# Reshaping an antibody interface against a UPF0147 protein

The target was a UPF0147 family protein, or possibly one domain of it, from a Candidatus Woesearchaeota archaeon. The site was a mostly helical surface combining acidic and hydrophobic side chains, and the binder was an antibody Fv.

Target sequence: MQNTVNTVDTIVGMLSQIQEDFSVPKSIRDKIKSTISILADSGADATIKCDRSLQELDDIASDPAIPVYIRTQIWNILSILESDK

Starting antibody: VH: DVQLQESGPSLVKPSQTLSLTCSVTGDSIANGVWSWIRKFPGNRLEYMGFVLNEDFAAYNPSLKSRISITRDTSKNQYYLDLNSVTTEDTATYYCANYPAVYWGQGTLVTVSA VL: DIVLTQSPATLSVTPGNSVSLSCRASQSVSNLFHWYQQKSHESPRLLIKYVSTLLSGIPSRFSGSGSGTDFTLSINSVETEDFGMYFCQQKSVYFATFGGGTKLEIK

The predicted pose of the binder on its target:
Amino acid sequence: MQNTVNTVDTIVGMLSQIQEDFSVPKSIRDKIKSTISILADSGADATIKCDRSLQELDDIASDPAIPVYIRTQIWNILSILESDK
Amino acid sequence: DVQLQESGPSLVKPSQTLSLTCSVTGDSIANGVWSWIRKFPGNRLEYMGFVLNEDFAAYNPSLKSRISITRDTSKNQYYLDLNSVTTEDTATYYCANYPAVYWGQGTLVTVSA
Amino acid sequence: DIVLTQSPATLSVTPGNSVSLSCRASQSVSNLFHWYQQKSHESPRLLIKYVSTLLSGIPSRFSGSGSGTDFTLSINSVETEDFGMYFCQQKSVYFATFGGGTKLEIK
């Protein structure tokens, strides 16, 4: 079975939970929503989606406004996304 | 404004452990990701690793068996321990946040018999 | 391991002229690619993140471009304050590699 499809679905699920967490600032939740949209775009090149998603999530993870537990979750998501490329 | 300052020995003997401290002011280290970077003679930079929290640190694979990066939020400090040093570890050591917007001044550590 | 090769190693320029600094990766890398400047007796500072995004306070005469294996830092109309070392960096989630640097010096 391909891990790529299951991996993207897993990542989107993890990001959706963060997006629905109101302890996370709205500006960060909006950036998470943008990242979900990039990953869900069936018409875009897989390499471009991965690179854009890596960039956006890396930028979110370095934002000092993000709660510590969310920063850890984003870092784990980044690890999964990078290992699947 | 965030400021970082390295402290520790300037001379270490081969086979010993190099231990450095980075003191951070202007923000809590709980609110960031904190790195060590070194610059060798000849101007080559090497990213050594980072610490996120007590359960999450990541290291350059070439250093993995010898390096530990830890933090103490009550002192607002984070640390580098590099075991079993050789003369090849002579470098200027920098602490930096992630992405490395703020850097310490750097401290030269010489490994010599 | 990914090797970043910067060229030229030294670039002599008269202030007012424009320059381009090259960084080539040994294999394709992502947009997690940054440029740093280090002036004499100073610590490095981040100039450009994610290939082309200038950090706040960096003059617009600096720009970055590239993808995959070939990346460029451009400085339009070099000023005397621009002389120093320039380093490219690529990163994965857990690891980063720096180029060997380009020294920009007065001609």
């Amino acid at each position: 079975m391909q891990n790529t499809v299951n991996t993207v679905d897993t990542i989107v699920g993890m990001l959706s939970q963060i997006q629905e967490d109101f302890s996370v600032p709205k500006s960060i939740r909006d950036k998470i929503k943008s990242t979900i949209s990039i990953l869900a775009d069936s018409g875009a090149d897989a390499t471009i989606k991965c690179d854009r998603s890596l960039q956006e999530l890396d930028d979110i993870a370095s934002d000092p406004a993000i709660p510590v537990y969310i920063r850890t979750q984003i870092w784990n998501i980044l690890s999964i996304l990078e290992s699947d490329k | 404004d965030v400021q970082l300052q390295e402290s520790g020995p300037s001379l270490v003997k081969p086979s010993q452990t190099l231990s450095l401290t980075c003191s951070v002011t202007g923000d809590s280290i709980a609110n960031g990701v904190w790195s060590w970077i070194r610059k060798f003679p000849g101007n080559r930079l090497e990213y050594m690793g980072f610490v996120l929290n007590e359960d999450f640190a990541a290291y350059n694979p070439s250093l993995k068996s010898r390096i530990s990066i830890t933090r103490d939020t009550s002192k607002n400090q984070y640390y580098l321990d590099l075991n079993s040093v050789t003369t090849e570890d002579t470098a200027t050591y920098y602490c930096a946040n992630y992405p490395a917007v703020y850097w310490g001044q750097g401290t030269l550590v010489t490994v010599s018999a | 391991d990914i090797v970043l090769t910067q060229s030229p190693a030294t670039l002599s320029v008269t202030p007012g002229n424009s320059v381009s600094l090259s960084c080539r990766a040994s294999q394709s890398v992502s947009n997690l690619f940054h440029w740093y400047q280090q002036k004499s007796h100073e610590s490095p500072r981040l100039l450009i993140k994610y290939v082309s995004t200038l950090l706040s306070g960096i003059p617009s005469r600096f720009s970055g471009s590239g993808s995959g294996t070939d990346f460029t830092l451009s400085i339009n109309s070099v000023e005397t304050e621009d002389f120093g070392m320039y380093f490219c960096q690529q990163k994965s989630v857990y690891f980063a590699t720096f180029g060997g640097g380009t020294k920009l010096e007065i001609k």

Residues are numbered sequentially along each chain. All structures and binding effects described here were computed, not measured.

At the start, the light chain faced the target's Asp51, Asp58, Asp59 and Glu82, the heavy chain reached its Arg71 and Thr72, and both met its Trp75. Each round altered the incumbent, the best design so far.

## 1. Light-chain Val93Ser

Val93Ser left the predicted hold on the target looser than the starting design's. In CDR-L3, valine had rested against the target's Trp75, Leu78, Ser79 and Glu82. Serine kept only the backbone hydrogen bond to Glu82, probably being too small and polar to cover this patch. Valine stayed.

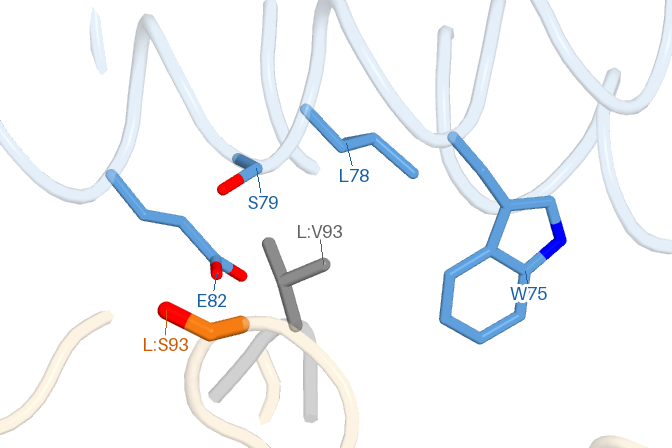
Light-chain Val93Ser beside target Trp75, Leu78, Ser79 and Glu82, with the old side chain gray, the new one orange and target residues blue. Throughout, dashed lines are the polar contacts of just the one model drawn; the text counts only contacts that most of the models share.

## 2. Heavy-chain Pro99Trp; light-chain Asn31Ser and Ser92Asn

This variant's modelled grip loosened sharply. In CDR-H3, tryptophan lay against target Asp58 and Ser62, where proline had only grazed Ser62. In CDR-L1, serine added a hydrogen bond to target Gln55, while CDR-L3 position 92 remained peripheral. Light-chain Val93 lost some packing, but no single change could be blamed, and the set was dropped.

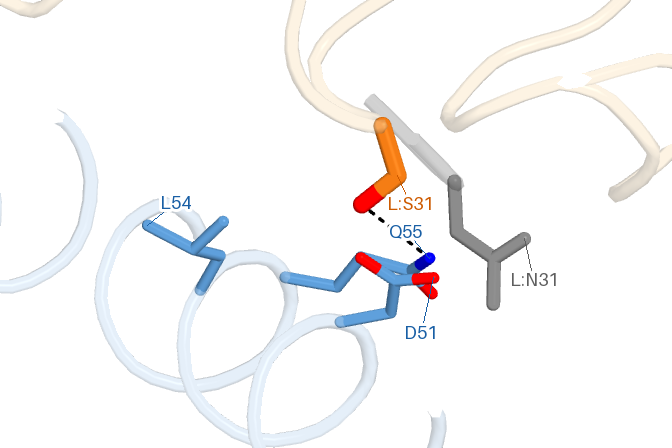
Light-chain Asn31Ser near target Asp51, Leu54 and Gln55.

## 3. Light-chain Asn31Ser and Lys91Arg

Applied to the incumbent, these changes favored predicted binding. Serine traded asparagine's packing against target Asp51 for a hydrogen bond to Gln55. In CDR-L3, arginine preserved lysine's salt bridge to target Asp58, although heavy-chain Tyr98 let go of that aspartate. Both side chains suited a polar, acidic surface, and the pair shared the credit in the new incumbent.

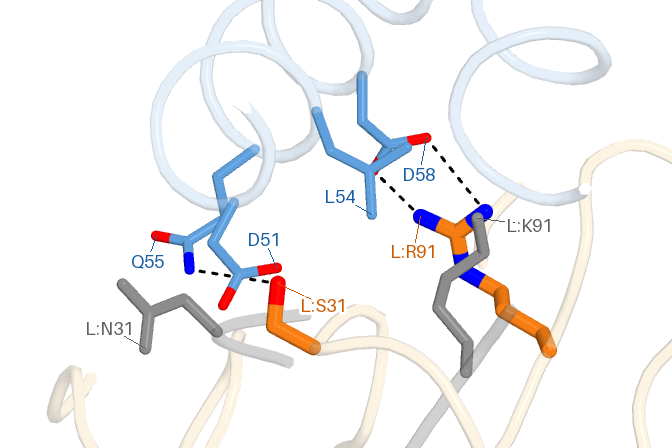
Light-chain Asn31Ser and Lys91Arg with target Asp51, Leu54, Gln55 and Asp58.

## 4. Light-chain Ser92Val

Computed affinity fell steeply with Ser92Val. Serine had only brushed target Glu82, whereas valine packed against it. A hydrophobic group beside a carboxylate may have been unfavorable, but the contacts did not explain so large a loss. Serine was retained.

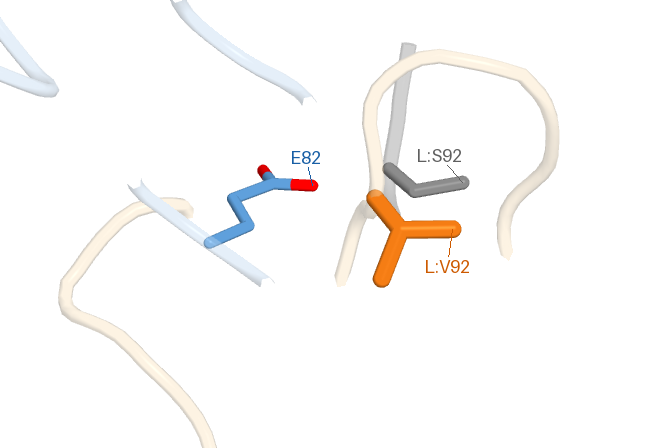
Light-chain Ser92Val beside target Glu82.

## 5. Heavy-chain Val33Gln

Val33Gln was expected to weaken the complex greatly. This CDR-H1 valine had touched target Arg71 and Trp75; glutamine kept only Trp75, and heavy-chain Leu52 lost contact with target Val68 and Trp75. A long polar side chain probably fitted poorly here, and it was discarded.

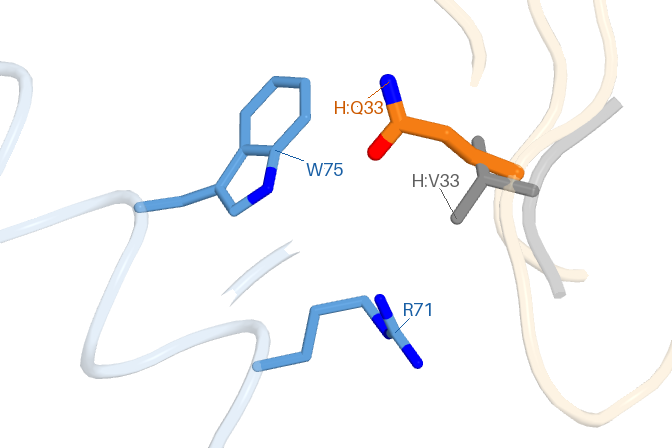
Heavy-chain Val33Gln with target Arg71 and Trp75.

## 6. Heavy-chain Pro99Trp

Pro99Trp alone made the predicted hold tighter than the incumbent's. Where proline had hardly reached target Ser62, tryptophan packed against Ala61, Ser62 and Trp75 and hydrogen-bonded to Asp58, including its backbone. Light-chain Ser31 also gained hydrogen bonds to target Asp51.

The indole ring apparently filled unused space while supplying a hydrogen-bond donor. The change was carried forward, a reminder that a substitution from a losing combination can succeed in another background.

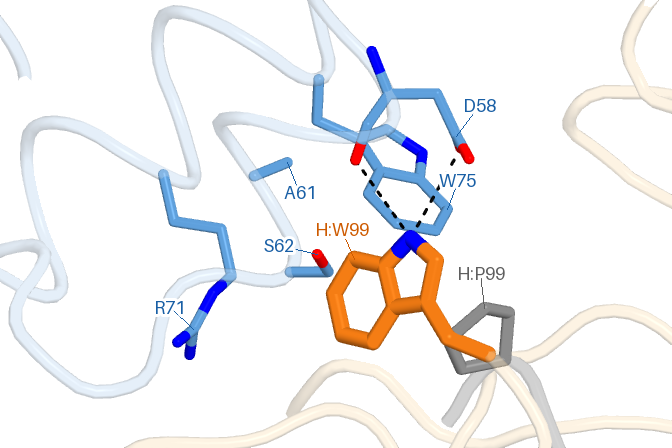
Heavy-chain Pro99Trp among target Asp58, Ala61, Ser62, Arg71 and Trp75.

## 7. Heavy-chain Tyr98Leu; light-chain Ser31Met and Arg91Ile

The predicted grip of this variant slackened drastically, and no reliable bound arrangement emerged. Tyrosine had packed against target Trp75, serine had hydrogen-bonded to Asp51 and Gln55, and arginine had paired with Asp58. Putting hydrophobic groups opposite those polar partners plausibly hurt, though the effects could not be separated. The incumbent stood.

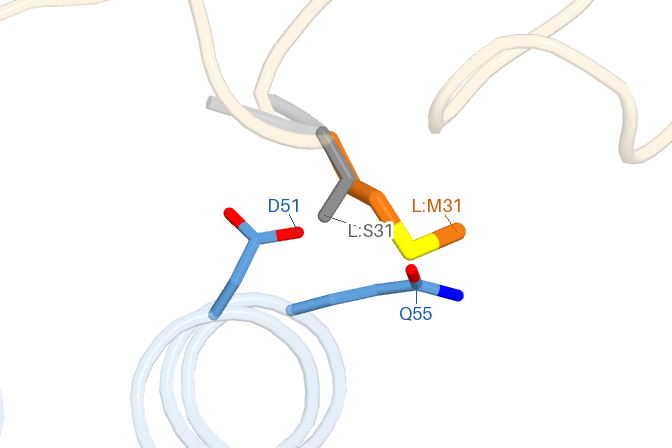
Light-chain Ser31Met, overlaid on the incumbent's pose, near target Asp51 and Gln55.

## 8. Heavy-chain Ala57Thr, Tyr98Arg and Trp99Pro

Together these changes strongly disfavored modelled binding. Position 57 in CDR-H2 made no lasting contact as either residue, and arginine still lay against target Trp75. Proline, however, surrendered all of tryptophan's interactions. That was the likeliest cause given round 6, and none of the changes was kept.

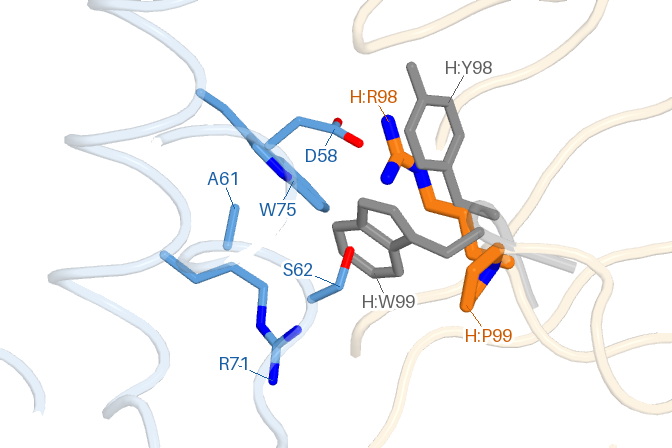
Heavy-chain Trp99Pro and Tyr98Arg with target Asp58, Ala61, Ser62, Arg71 and Trp75.

## 9. Light-chain Ser31Asp

Predicted affinity dropped heavily with Ser31Asp, and the antibody could not be placed with confidence. Serine had hydrogen-bonded to target Asp51 and Gln55. Aspartate would lack its hydroxyl donor and bring a negative charge toward Asp51, making repulsion a reasonable inference. Serine stayed.

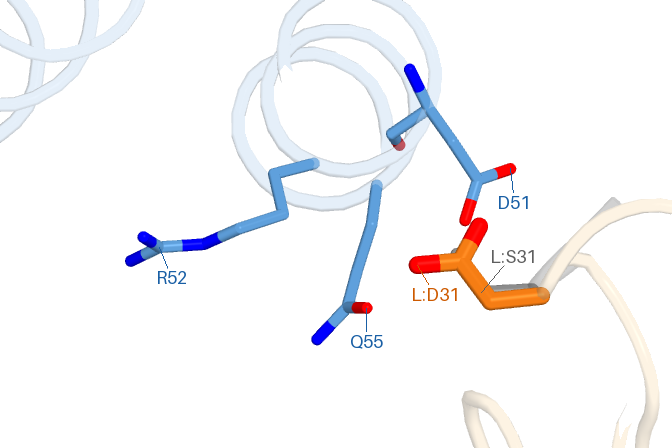
Light-chain Ser31Asp, overlaid on the incumbent's pose, with target Asp51, Arg52 and Gln55.

## 10. Heavy-chain Ala30Val, Tyr98Arg and Trp99Leu

These changes were expected to leave a much weaker complex. Like alanine, valine in CDR-H1 only skimmed the target. Arginine kept contact with target Trp75 and added a salt bridge to Asp58, but leucine merely grazed Asp58 and Ser62. The added charge pairing apparently could not offset the missing indole, and the variant was set aside.

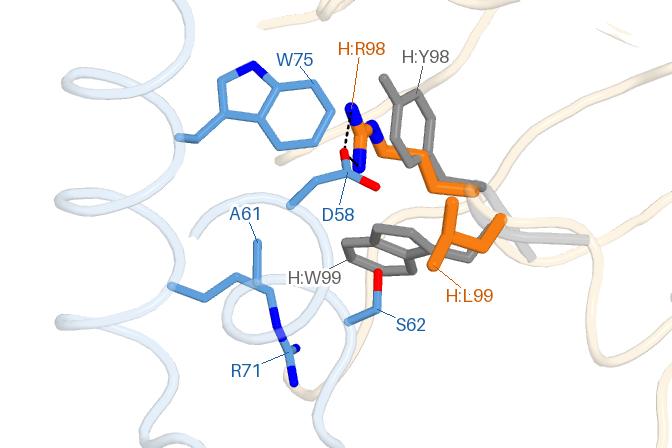
Heavy-chain Trp99Leu and Tyr98Arg with target Asp58, Ala61, Ser62, Arg71 and Trp75.

## 11. Heavy-chain Phe50Thr; light-chain Ser31Leu and Tyr50Arg

This combination left the computed hold far looser, with no dependable model of the complex. It removed a CDR-H2 ring from target Trp75, a hydroxyl from beside Asp51, and a CDR-L2 tyrosine spanning Gln55, Asp58 and Asp59. Any of these losses could have mattered, and adding positive charge near the aspartates did not rescue the set. The incumbent remained.

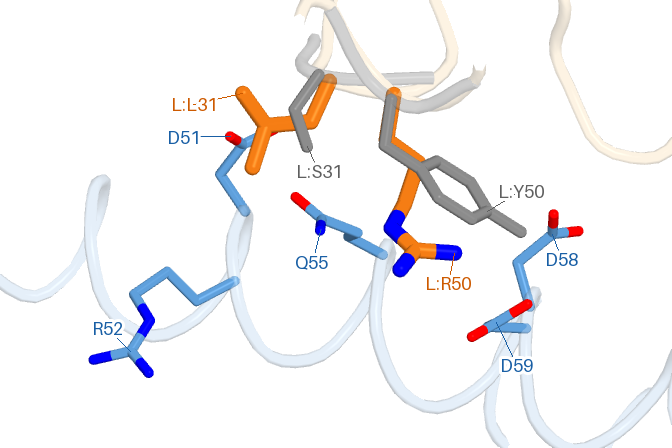
Light-chain Tyr50Arg and Ser31Leu, overlaid on the incumbent's pose, with target Asp51, Arg52, Gln55, Asp58 and Asp59.

## 12. Light-chain Ser92Ala

The Ser92Ala variant's predicted grip neither tightened nor loosened appreciably. Alanine brushed target Glu82 as serine had, while contacts elsewhere were both gained and lost. The hydroxyl therefore seemed dispensable, but without an advantage alanine was not adopted.

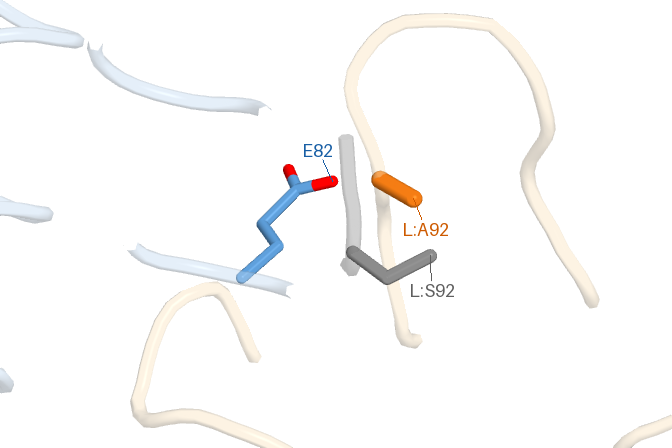
Light-chain Ser92Ala beside target Glu82.

## 13. Heavy-chain Trp99Leu; light-chain Tyr50His and Arg91Lys

Applied to the incumbent, this set markedly disfavored predicted binding. Leucine retained only packing against target Ser62. Histidine kept tyrosine's contact with target Gln55 and hydrogen bond to Asp58 but lost Asp59, while lysine maintained the Asp58 salt bridge. Shrinking both aromatic residues probably cost too much coverage, and the changes were rejected.

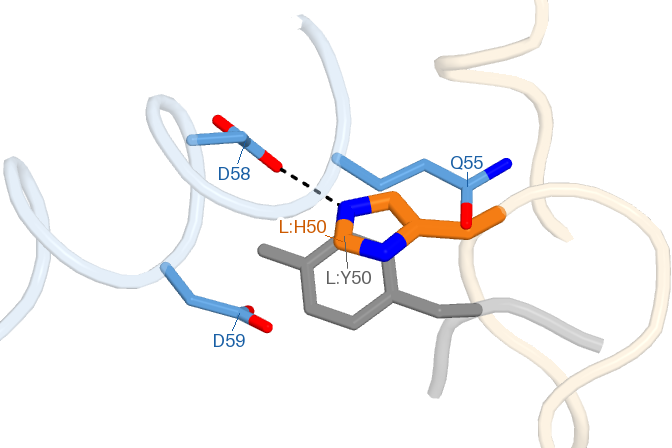
Light-chain Tyr50His with target Gln55, Asp58 and Asp59.

## 14. Light-chain Tyr50Leu

Computed affinity was far lower with Tyr50Leu, and where the antibody sat became uncertain. Tyrosine had lain across target Gln55, Asp58 and Asp59, hydrogen-bonding to Asp58 and the Asp59 backbone. Leucine offered neither a flat ring nor a hydroxyl. This isolated change showed that the position mattered, and tyrosine stayed.

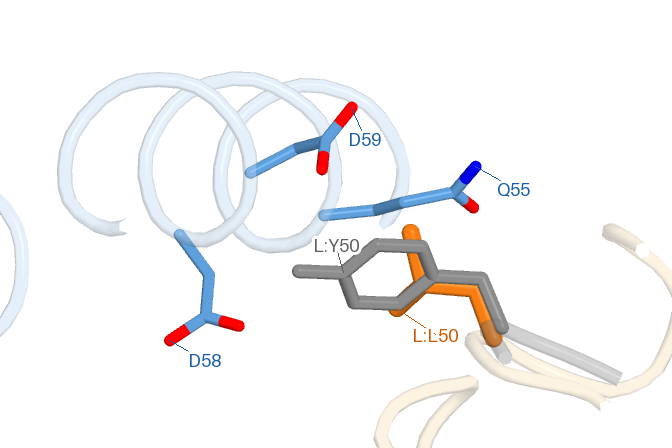
Light-chain Tyr50Leu, overlaid on the incumbent's pose, with target Gln55, Asp58 and Asp59.

## 15. Heavy-chain Asp27Phe and Gly32Tyr; light-chain Ser92Thr

These changes were expected to strengthen the complex, and the variant became the incumbent. In CDR-H1, phenylalanine reached target Pro64, where aspartate had made no stable contact. Glycine had just skirted target Arg71, whereas tyrosine packed against Ser62, Pro64 and Arg71 and hydrogen-bonded to the Ser62 backbone. Threonine remained marginal to target Glu82.

Aromatic rings often pack well against proline, so extending the interface onto this target loop plausibly explained the gain, although no change was tested alone.

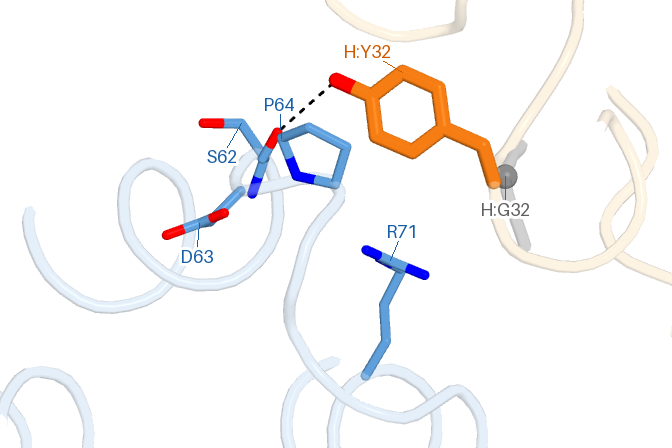
Heavy-chain Gly32Tyr with target Ser62, Asp63, Pro64 and Arg71.

## 16. Heavy-chain Tyr98Val

Tyr98Val left the predicted hold about as it was. Tyrosine had packed against target Trp75, which valine scarcely reached. That contact seemed expendable in this background, perhaps because other residues still surrounded Trp75. The incumbent kept its tyrosine.

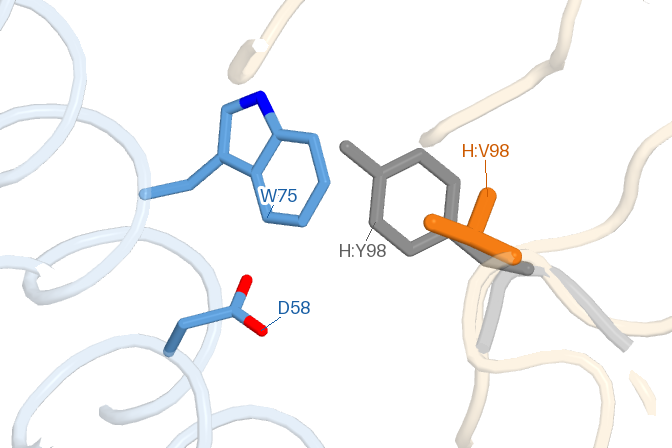
Heavy-chain Tyr98Val near target Asp58 and Trp75.

## What this target wants from a binder

The best design came from round 15. It carried heavy-chain Asp27Phe, Gly32Tyr and Pro99Trp with light-chain Asn31Ser, Lys91Arg and Ser92Thr. Its interface was modelled confidently, and it was predicted to bind far better than the starting antibody.

Final antibody: VH: DVQLQESGPSLVKPSQTLSLTCSVTGFSIANYVWSWIRKFPGNRLEYMGFVLNEDFAAYNPSLKSRISITRDTSKNQYYLDLNSVTTEDTATYYCANYWAVYWGQGTLVTVSA VL: DIVLTQSPATLSVTPGNSVSLSCRASQSVSSLFHWYQQKSHESPRLLIKYVSTLLSGIPSRFSGSGSGTDFTLSINSVETEDFGMYFCQQRTVYFATFGGGTKLEIK

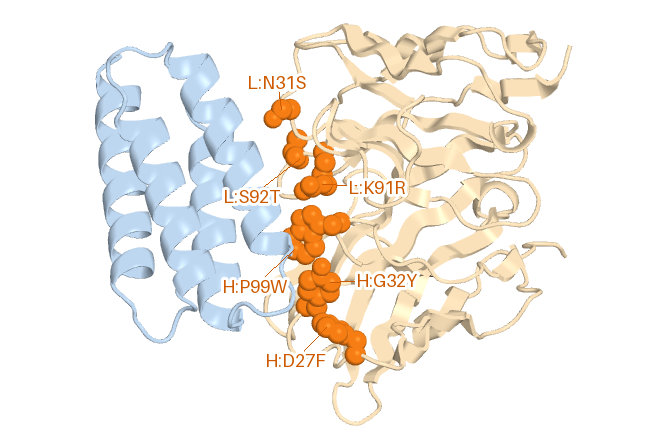
The whole final complex, with the target pale blue, the binder pale orange and side chains differing from the start as orange spheres.

Along the target's acidic stretch, the predictions favored a small hydrogen-bond donor at light-chain 31, tyrosine at light-chain 50 and a positive charge at light-chain 91. Tryptophan at heavy-chain 99 linked target Asp58 to Trp75.

Around target Trp75, they favored compact hydrophobic valines at heavy-chain 33 and light-chain 93, with heavy-chain Phe50 alongside. Aromatic rings at heavy-chain 27 and 32, introduced together, covered target Pro64. Heavy-chain 98 tolerated valine, and light-chain 92 accommodated serine, alanine or threonine.

The predictions argued against aspartate facing target Asp51, polar replacements for the two packing valines, valine at light-chain 92, and smaller residues at heavy-chain 99 or light-chain 50. Overall, they favored side chains that combined close packing with hydrogen bonding over bulk or charge alone.